# A nanobody interface on the helices of SdhE

An asparagine, flanked by hydrophobic side chains and nearby lysines, lay at the centre of the modelled site on the target, the FAD assembly factor SdhE from Alphaproteobacteria. All structures and binding outcomes described here were computed, and none came from an assay.

Target sequence: MQNIETKRKQLLYRSTHRGCKETDILIGEFAEKYIPSFSLQELLDYERVLEIDDVILYDLICEKISPEDSLVDSKIIKLIINFNRIRINAA

Starting nanobody (VHH) sequence: QVQLQESGGGLVQAGGSLRLSCAASGSISSFDQLGWYRQAPGKQRELVAVILAGHILYADSVKGRFTISRDNAKNTVYLQMDSLRPEDTAVYYCNAEKLDPPYESYWGQGTQVTVSS

Predicted complex (target, then binder):
């Protein structure tokens, strides 16, 4: 059984080291805020989100495509979208 | 089909408080997202506060002043608004969404909040 704190550390690292500047900033800030409070199931769901291609993930977060139309219907995706909405409005 | 009805809006002086209520015609425990949005004249509707799968998010402009909550027994979502500012003037809308198929999104008709200086 994998330790949940080890999973948190792994996912935080992956969130900041995707290799695309725009998604690293967005996803990294999200991860720093929410990973500490995620349940194991939410961490596993988030891991699946990180498997999404960077172009598709960016388009989802920026609402250029919808989760329903892309066959990605994660509550984690919607949480990231709402996080991005709040940050954009603060600028 | 669920109907949402906002109440509690009105005119208040800056620094004052209001509590918005959103009554649902059915159970709110089945929704993944419950939230409040607002739209000021000439501006786009913006997210104010949301409860999503147990996580609460606030717009930075309201954080520390507004509190979202829910009462599942009364099928009601609340927005407690303290330390109100003139820039909080807007129509406030309640939203409820299911994020699993079939995807469902419901909106109230809105309640006006006006904050005078």
């Amino acid at each position: 059984m994998q330790n949940i704190e080890t999973k948190r550390k792994q996912l935080l690292y992956r969130s900041t080291h995707r290799g695309c500047k725009e998604t690293d900033i967005l996803i990294g800030e999200f991860a720093e805020k929410y990973i500490p409070s995620f349940s194991l199931q939410e961490l596993l769901d988030y891991e699946r989100v990180l498997e999404i291609d960077d172009v598709i993930l960016y388009d989802l977060i920026c609402e250029k495509i919808s989760p329903e139309d892309s066959l990605v219907d994660s509550k984690i995706i919607k949480l990231i979208i709402n996080f991005n909405r709040i940050r954009i409005n603060a600028a | 089909q669920v109907q949402l009805q906002e109440s509690g809006g009105g005119l208040v002086q800056a620094g004052g408080s209001l509590r918005l209520s959103c009554a649902a015609s059915g159970s709110i425990s089945s929704f993944d997202q419950l939230g409040w949005y607002r739209q000021a004249p000439g501006k786009q509707r913006e997210l104010v506060a949301v409860i999503l799968a147990g996580h609460i998010l606030y717009a930075d402009s309201v954080k520390g002043r507004f509190t979202i909550s829910r009462d599942n027994a009364k099928n009601t979502v609340y927005l407690q608004m303290d330390s109100l500012r003139p820039e909080d003037t807007a129509v406030y809308y309640c939203n409820a969404e299911k994020l699993d198929p079939p995807y469902e999104s419901y909106w109230g008709q809105g309640t006006q909040v006006t904050v005078s200086s």

Residues were numbered sequentially along each chain, without an antibody scheme. Each mutant carried two binder edits and was compared with its parent, the best design so far, termed the incumbent.

## CDR2 and the surrounding loops

The first mutant changed Leu57 to Phe in CDR2 and Leu99 to Gly in CDR3. Leu57 had rested against target Tyr34, Leu79, Asn82, Phe83 and Ile86, and Leu99 against target Lys75 and Lys78. Predicted binding was far weaker than the incumbent's. No reliable pose emerged, leaving the cause unresolved.

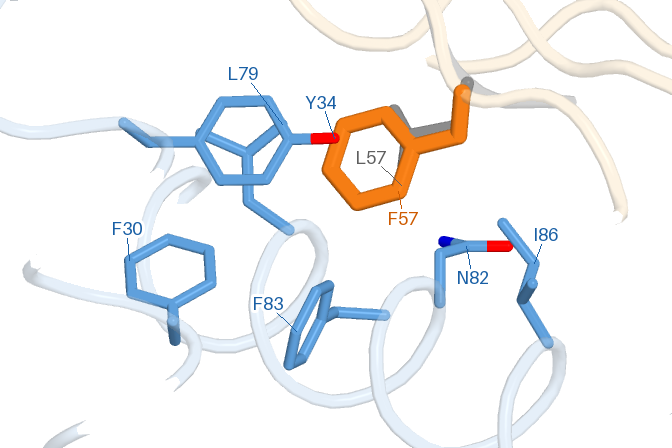
Leu57 to Phe near target Tyr34, Asn82 and Phe83, with the old side chain gray, the new one orange and target residues blue. These views use one predicted model apiece and draw its polar contacts as dashes; the text follows the consensus of the predictions, so the two can differ.

Leu57 to Gln, in the same largely hydrophobic patch, accompanied Ser105 to Thr at a CDR3 position without lasting contacts. After these edits, the binder was predicted to bind tighter, and it became the incumbent. Gln57 hydrogen-bonded to target Tyr34, Asn82 and the Leu79 backbone, while Thr105 stayed clear and binder Tyr37 lost its bond to target Arg85. The amide may have satisfied polar groups within the patch in this pose.

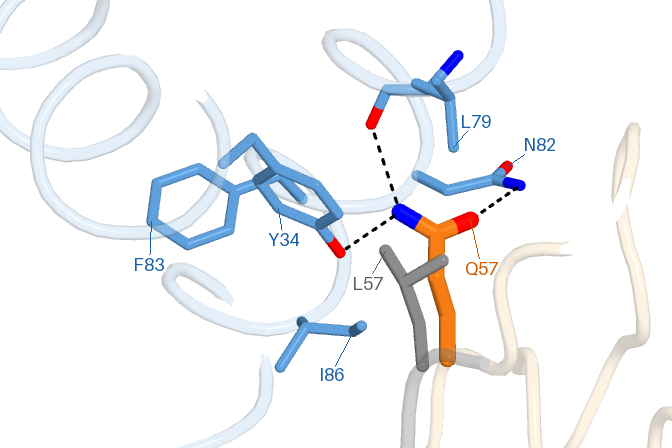
Leu57 to Gln beside target Tyr34, Leu79 and Asn82.

Gln33 to Tyr in CDR1 was paired with Tyr58 to Trp in CDR2. Gln33 had hydrogen-bonded to target Asn82, and Tyr58 had grazed target Ile86. The modelled grip loosened sharply. The binder could not be placed with confidence, perhaps because the larger rings crowded the interface.

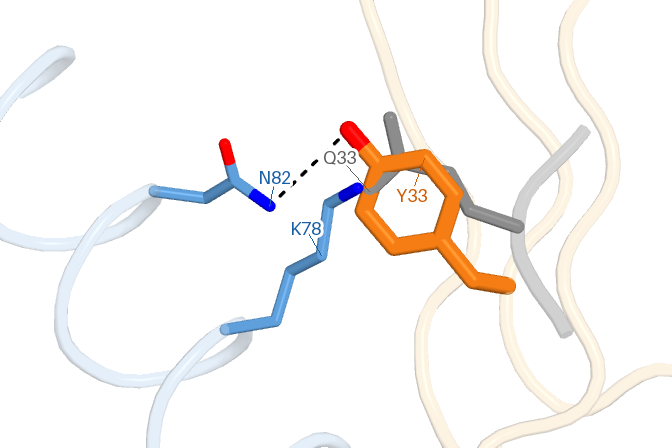
Gln33 to Tyr with target Lys78 and Asn82.

Leu52 to Val in CDR2 came with Leu99 to Ile. Leu52 had touched target Lys78 and Leu79; Leu99 had contacted target Lys75 and Lys78, with a backbone hydrogen bond to Ser74. Against the incumbent, computed binding was weaker. Both replacements kept their neighbours, but that backbone bond disappeared and binder Asp100 approached target Asp73. Charge repulsion or a poorer fit of β-branched side chains could have contributed.

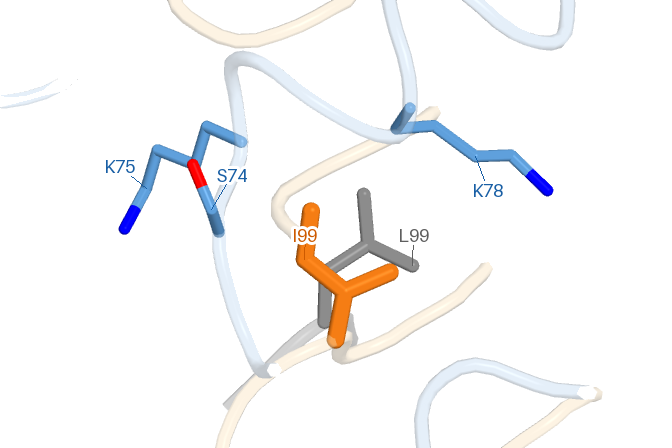
Leu99 to Ile beside target Ser74, Lys75 and Lys78.

## CDR3 and the patch around target Phe83

Pro101 to Glu and Thr105 to Pro altered two CDR3 residues that had no persistent partners. The resulting binder was expected to bind tighter, and both edits were retained. The pose shifted, taking binder Leu52 from target Lys78 toward Tyr34 and Asn82. Glu101 lay against the like-charged target Asp73, so the gain more plausibly reflected altered loop shape and seating than that contact.

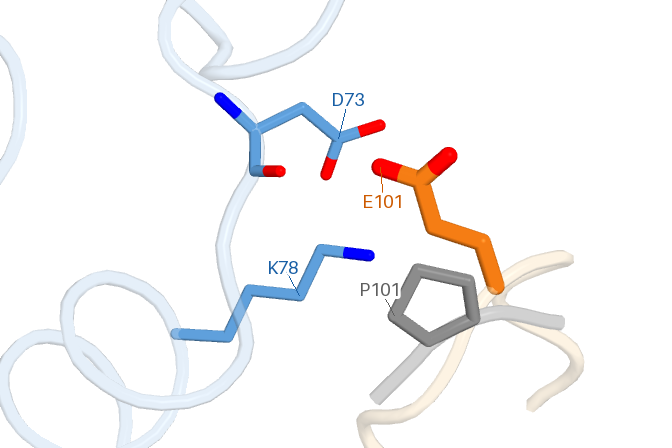
Pro101 to Glu near target Asp73 and Lys78, with the old binder superposed on the new pose.

Leu99 to Ser was combined with Tyr103 to Ser in CDR3. Leu99 had leaned on target Lys78 and Leu79, while Tyr103 had brushed target Glu68, Lys78 and Arg85. The predicted grip loosened greatly. Ser99 touched target Lys75, Ser103 found no steady partner, and a shift in pose drew binder Leu52 off target Tyr34. The serines probably offered too little nonpolar surface.

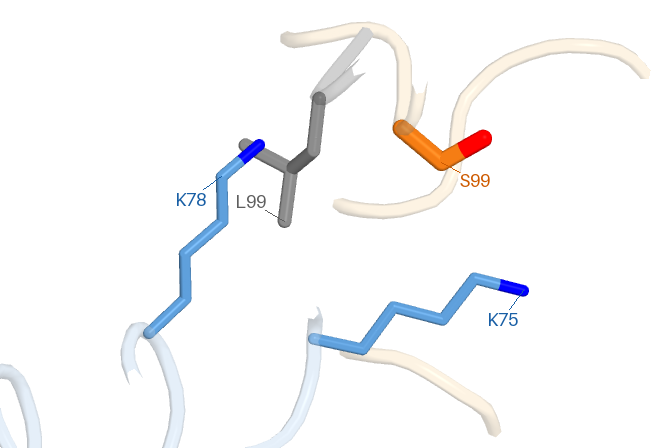
Leu99 to Ser near target Lys75 and Lys78, with the old binder superposed on the new pose.

Gln57 to Leu came with Tyr103 to Asp. In the incumbent, Gln57 had contacted target Phe83 and Ile86 and bonded to the Phe83 backbone, whereas Tyr103 had made only glancing contacts. By comparison, modelled binding was far weaker. Leu57 regained its original partners in a shifted pose, Asp103 was unengaged, and binder Glu97 lost its bond to target Asn82. Losing the ring at 103 may have helped unseat CDR3.

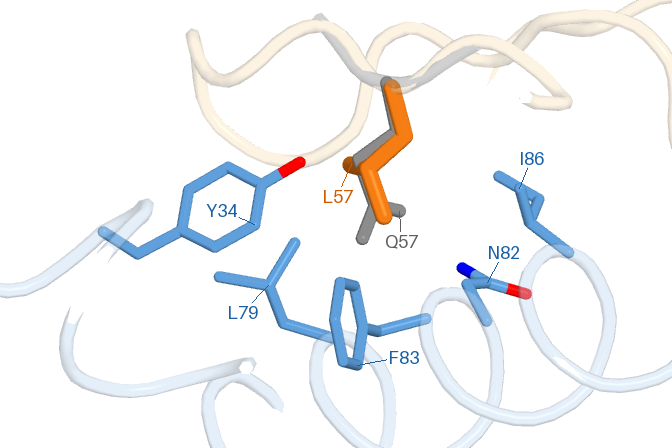
Gln57 to Leu near target Tyr34, Phe83 and Ile86, with the old binder superposed on the new pose.

The same two residues, with the same prior contacts, were next edited as Gln57 to Phe and Tyr103 to Trp. Afterward, the binder was predicted to bind tighter and replaced the incumbent. Phe57 met target Lys33, Phe83 and Ile86, and Trp103 settled against target Pro67, Lys78 and Ile81. Binder Val50 and Leu52 also reached target Ile86. Broader hydrophobic burial was a likely cause, although neither edit was tested alone.

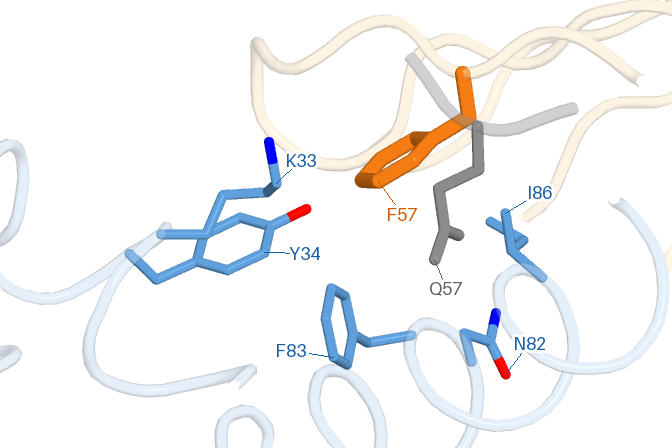
Gln57 to Phe beside target Lys33, Phe83 and Ile86.

## The leucines facing target Leu79

Ala59 to Met in CDR2 accompanied Leu99 to Asp. Ala59 had skimmed target Ala90, and Leu99 had nestled among target Lys75, Lys78 and Leu79. The computed grip slackened markedly, and no dependable pose was found. Despite the nearby lysines, a short carboxylate probably suited their aliphatic stems and Leu79 poorly.

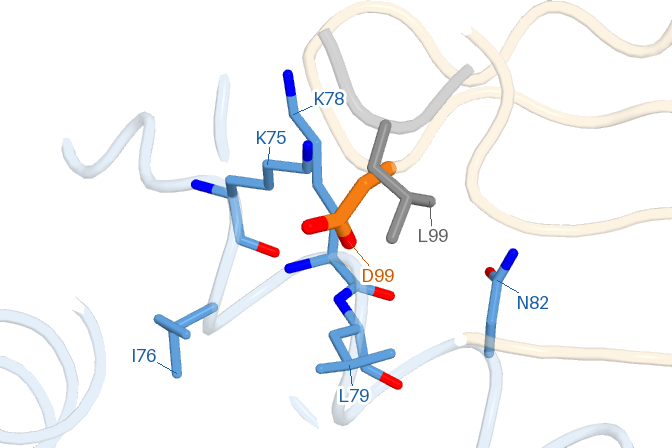
Leu99 to Asp near target Lys75, Lys78 and Leu79, with the mutant superposed on the earlier pose.

Leu99 to Gly and Trp103 to Tyr altered the residues covering target Leu79 and Ile81, respectively, both of which had also touched Lys78. Relative to the incumbent, predicted binding was far weaker. The pose was uncertain, but both edits reduced the nonpolar surface that CDR3 could bury.

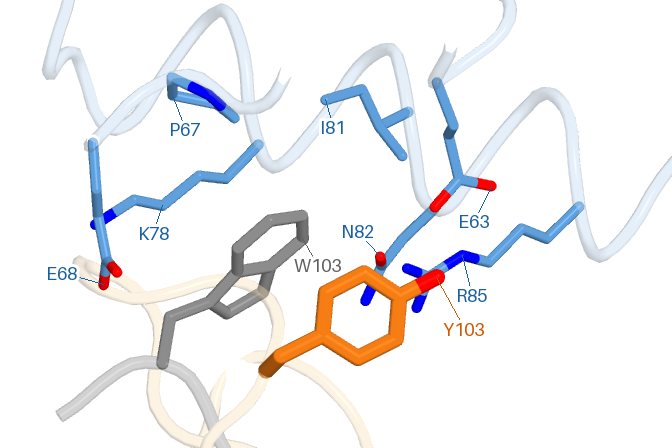
Trp103 to Tyr near target Pro67, Lys78 and Ile81, with the mutant superposed on the earlier pose.

Leu52 to Gly was paired with Asp100 to Lys in CDR3. Leu52 had contacted target Tyr34, Leu79, Asn82, Phe83 and Ile86, with a backbone bond to Tyr34; Asp100 had grazed target Lys75 and Lys78. With these edits, the binder was expected to bind much more loosely. No convincing pose formed, possibly owing to a cavity at 52 or repulsion between lysines.

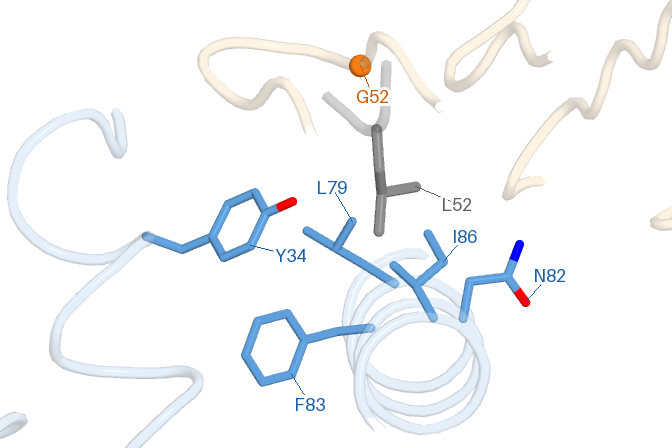
Leu52 to Gly near target Tyr34, Leu79 and Phe83, with the mutant superposed on the earlier pose.

Leu52 to Asp and Asp100 to Thr started from those same contacts. The modelled grip loosened substantially. In a shifted pose, Asp52 hydrogen-bonded to target Tyr34 and Asn82, Thr100 had no steady partner, and binder Asp32 lost its salt bridge to target Lys75. The new polar bonds apparently could not replace leucine's hydrophobic packing.

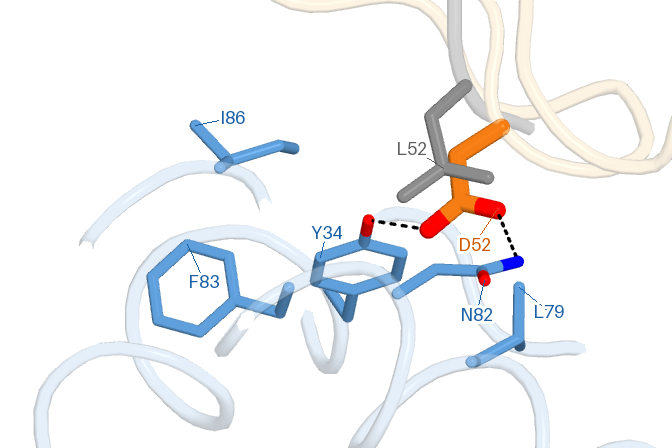
Leu52 to Asp beside target Tyr34, Leu79 and Asn82.

His55 to Leu in CDR2 came with Leu99 to Thr. His55 had touched target Lys33 and Tyr34 and bonded to the Lys33 backbone, while Leu99 had spanned target Lys75, Lys78 and Leu79. Computed binding was far weaker than the incumbent's. Leu55 kept the packing without the bond, and Thr99 reached only target Lys78, adding a backbone bond. Reduced coverage at 99 may have mattered, as may the lost bond between binder Gln33 and target Asn82.

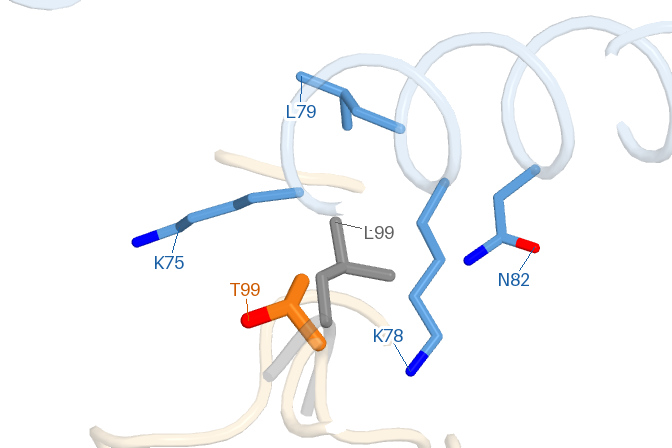
Leu99 to Thr with target Lys75, Lys78 and Leu79.

Phe57 to Leu and Leu99 to Glu replaced the ring lying on target Lys33, Phe83 and Ile86 and the leucine beside target Lys75, Lys78 and Leu79. After these edits, the binder was predicted to bind far more loosely. The pose moved, placing Leu57 on target Leu79, Asn82 and Phe83. Glu99 formed a salt bridge with target Lys75, which seemingly did not offset the lost nonpolar contact.

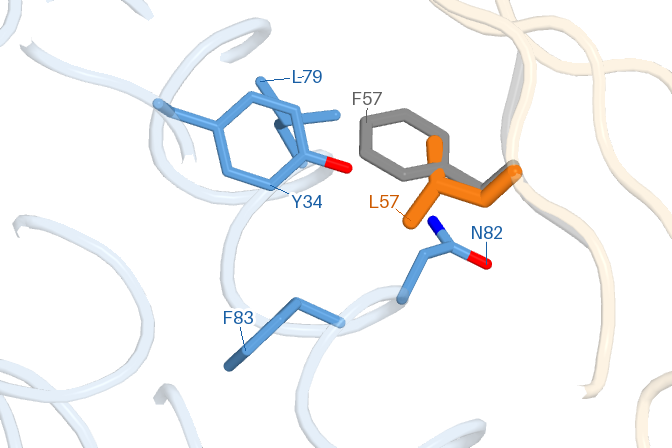
Phe57 to Leu near target Leu79, Asn82 and Phe83, with the old binder superposed on the new pose.

## The rim of the interface

Asp32 to Gly in CDR1 accompanied Tyr58 to Ile. Asp32 had formed a salt bridge with target Lys75, and Tyr58 had scarcely reached target Ala90. The predicted grip loosened. Gly32 had no stable contact while Ile58 still grazed Ala90, suggesting the missing charge pair as the cause.

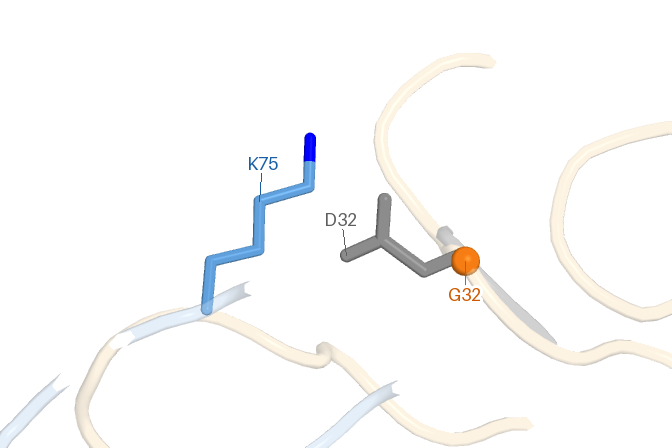
Asp32 to Gly opposite target Lys75.

Asp100 to Ile was combined with Trp103 to Tyr. Asp100 had brushed target Lys75 and Lys78, and Trp103 had covered target Pro67, Lys78 and Ile81. Against the incumbent, modelled binding was far weaker. Ile100 rested on target Lys75, but Tyr103 merely skimmed target Arg85, and binder Glu97 lost its bond to target Asn82. The smaller ring probably could not span the surface that the indole had covered.

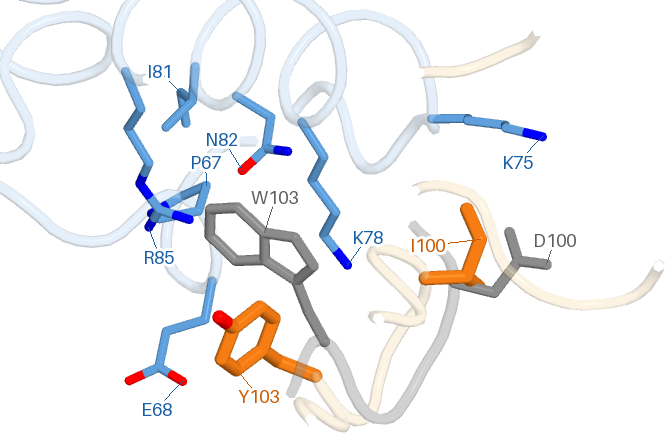
Trp103 to Tyr and Asp100 to Ile with target Pro67, Lys75, Ile81 and Arg85.

Phe57 to Leu was then paired with Tyr58 to Phe. The old residues had lain against target Lys33, Phe83 and Ile86 and lightly against Ala90, respectively. The edited binder was expected to bind about as before, and the incumbent was kept. Leu57 retained target Phe83 and Ile86, and binder His55 gained a hydrogen bond to target Ser37. An aromatic ring at 57 thus appeared dispensable in this background.

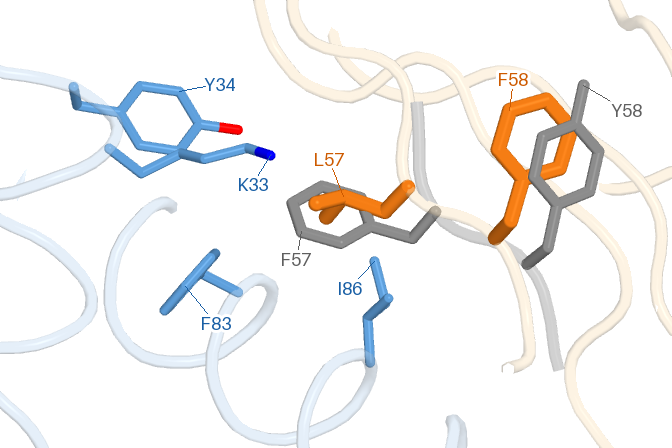
Phe57 to Leu and Tyr58 to Phe with target Lys33, Phe83 and Ile86.

Ala53 to Phe and His55 to Ile both lay in CDR2. Ala53 had touched target Tyr34 and Leu79, and His55 had engaged target Lys33 and Tyr34. The computed grip neither tightened nor loosened appreciably, so the incumbent stood. Phe53 additionally reached target Phe38, Glu42 and Lys75, whereas Ile55 kept only Tyr34. Extra packing may have balanced the lost hydrogen bond to the target Lys33 backbone.

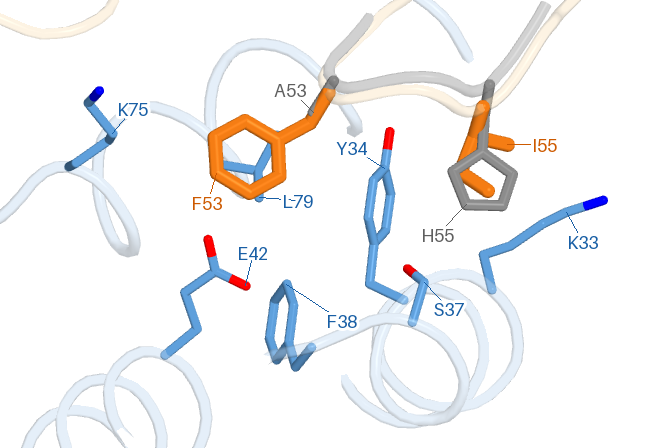
Ala53 to Phe and His55 to Ile with target Lys33, Tyr34, Phe38 and Leu79.

## The interface as a whole

The best design was the mutant that introduced Phe57 and Trp103. It differed from the start by Leu57 to Phe, Pro101 to Glu, Tyr103 to Trp and Ser105 to Pro, and its predicted binding was far stronger, with a confidently modelled interface.

Final sequence: QVQLQESGGGLVQAGGSLRLSCAASGSISSFDQLGWYRQAPGKQRELVAVILAGHIFYADSVKGRFTISRDNAKNTVYLQMDSLRPEDTAVYYCNAEKLDEPWEPYWGQGTQVTVSS

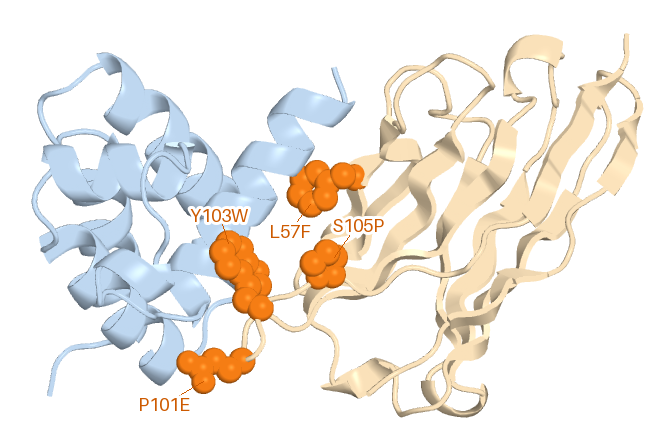
The final complex, with the target pale blue, the binder pale orange and side chains that differed from the start as orange spheres.

Because edits always came in pairs, preferences at single positions remained inferences. The predictions favored a hydrophobic core, with binder Leu52 against target Tyr34, Leu79 and Phe83, Leu99 along target Lys75, Lys78 and Leu79, and Trp103 over target Pro67 and Ile81. With Trp103 present, binder position 57 accepted Phe or Leu against target Phe83 and Ile86, and positions 53 and 55 tolerated a joint hydrophobic replacement.

Around this core, the models favored an acid at binder position 32 facing target Lys75, and hydrogen bonds from binder Gln33 and Glu97 to target Asn82. They disfavored mutants with small, polar or acidic residues at 52 or 99, β-branched hydrophobes at both, smaller side chains at 103, or bulkier rings at 33 and 58 together. Trading the core leucines' packing for a new hydrogen bond or salt bridge was not rewarded in the predictions.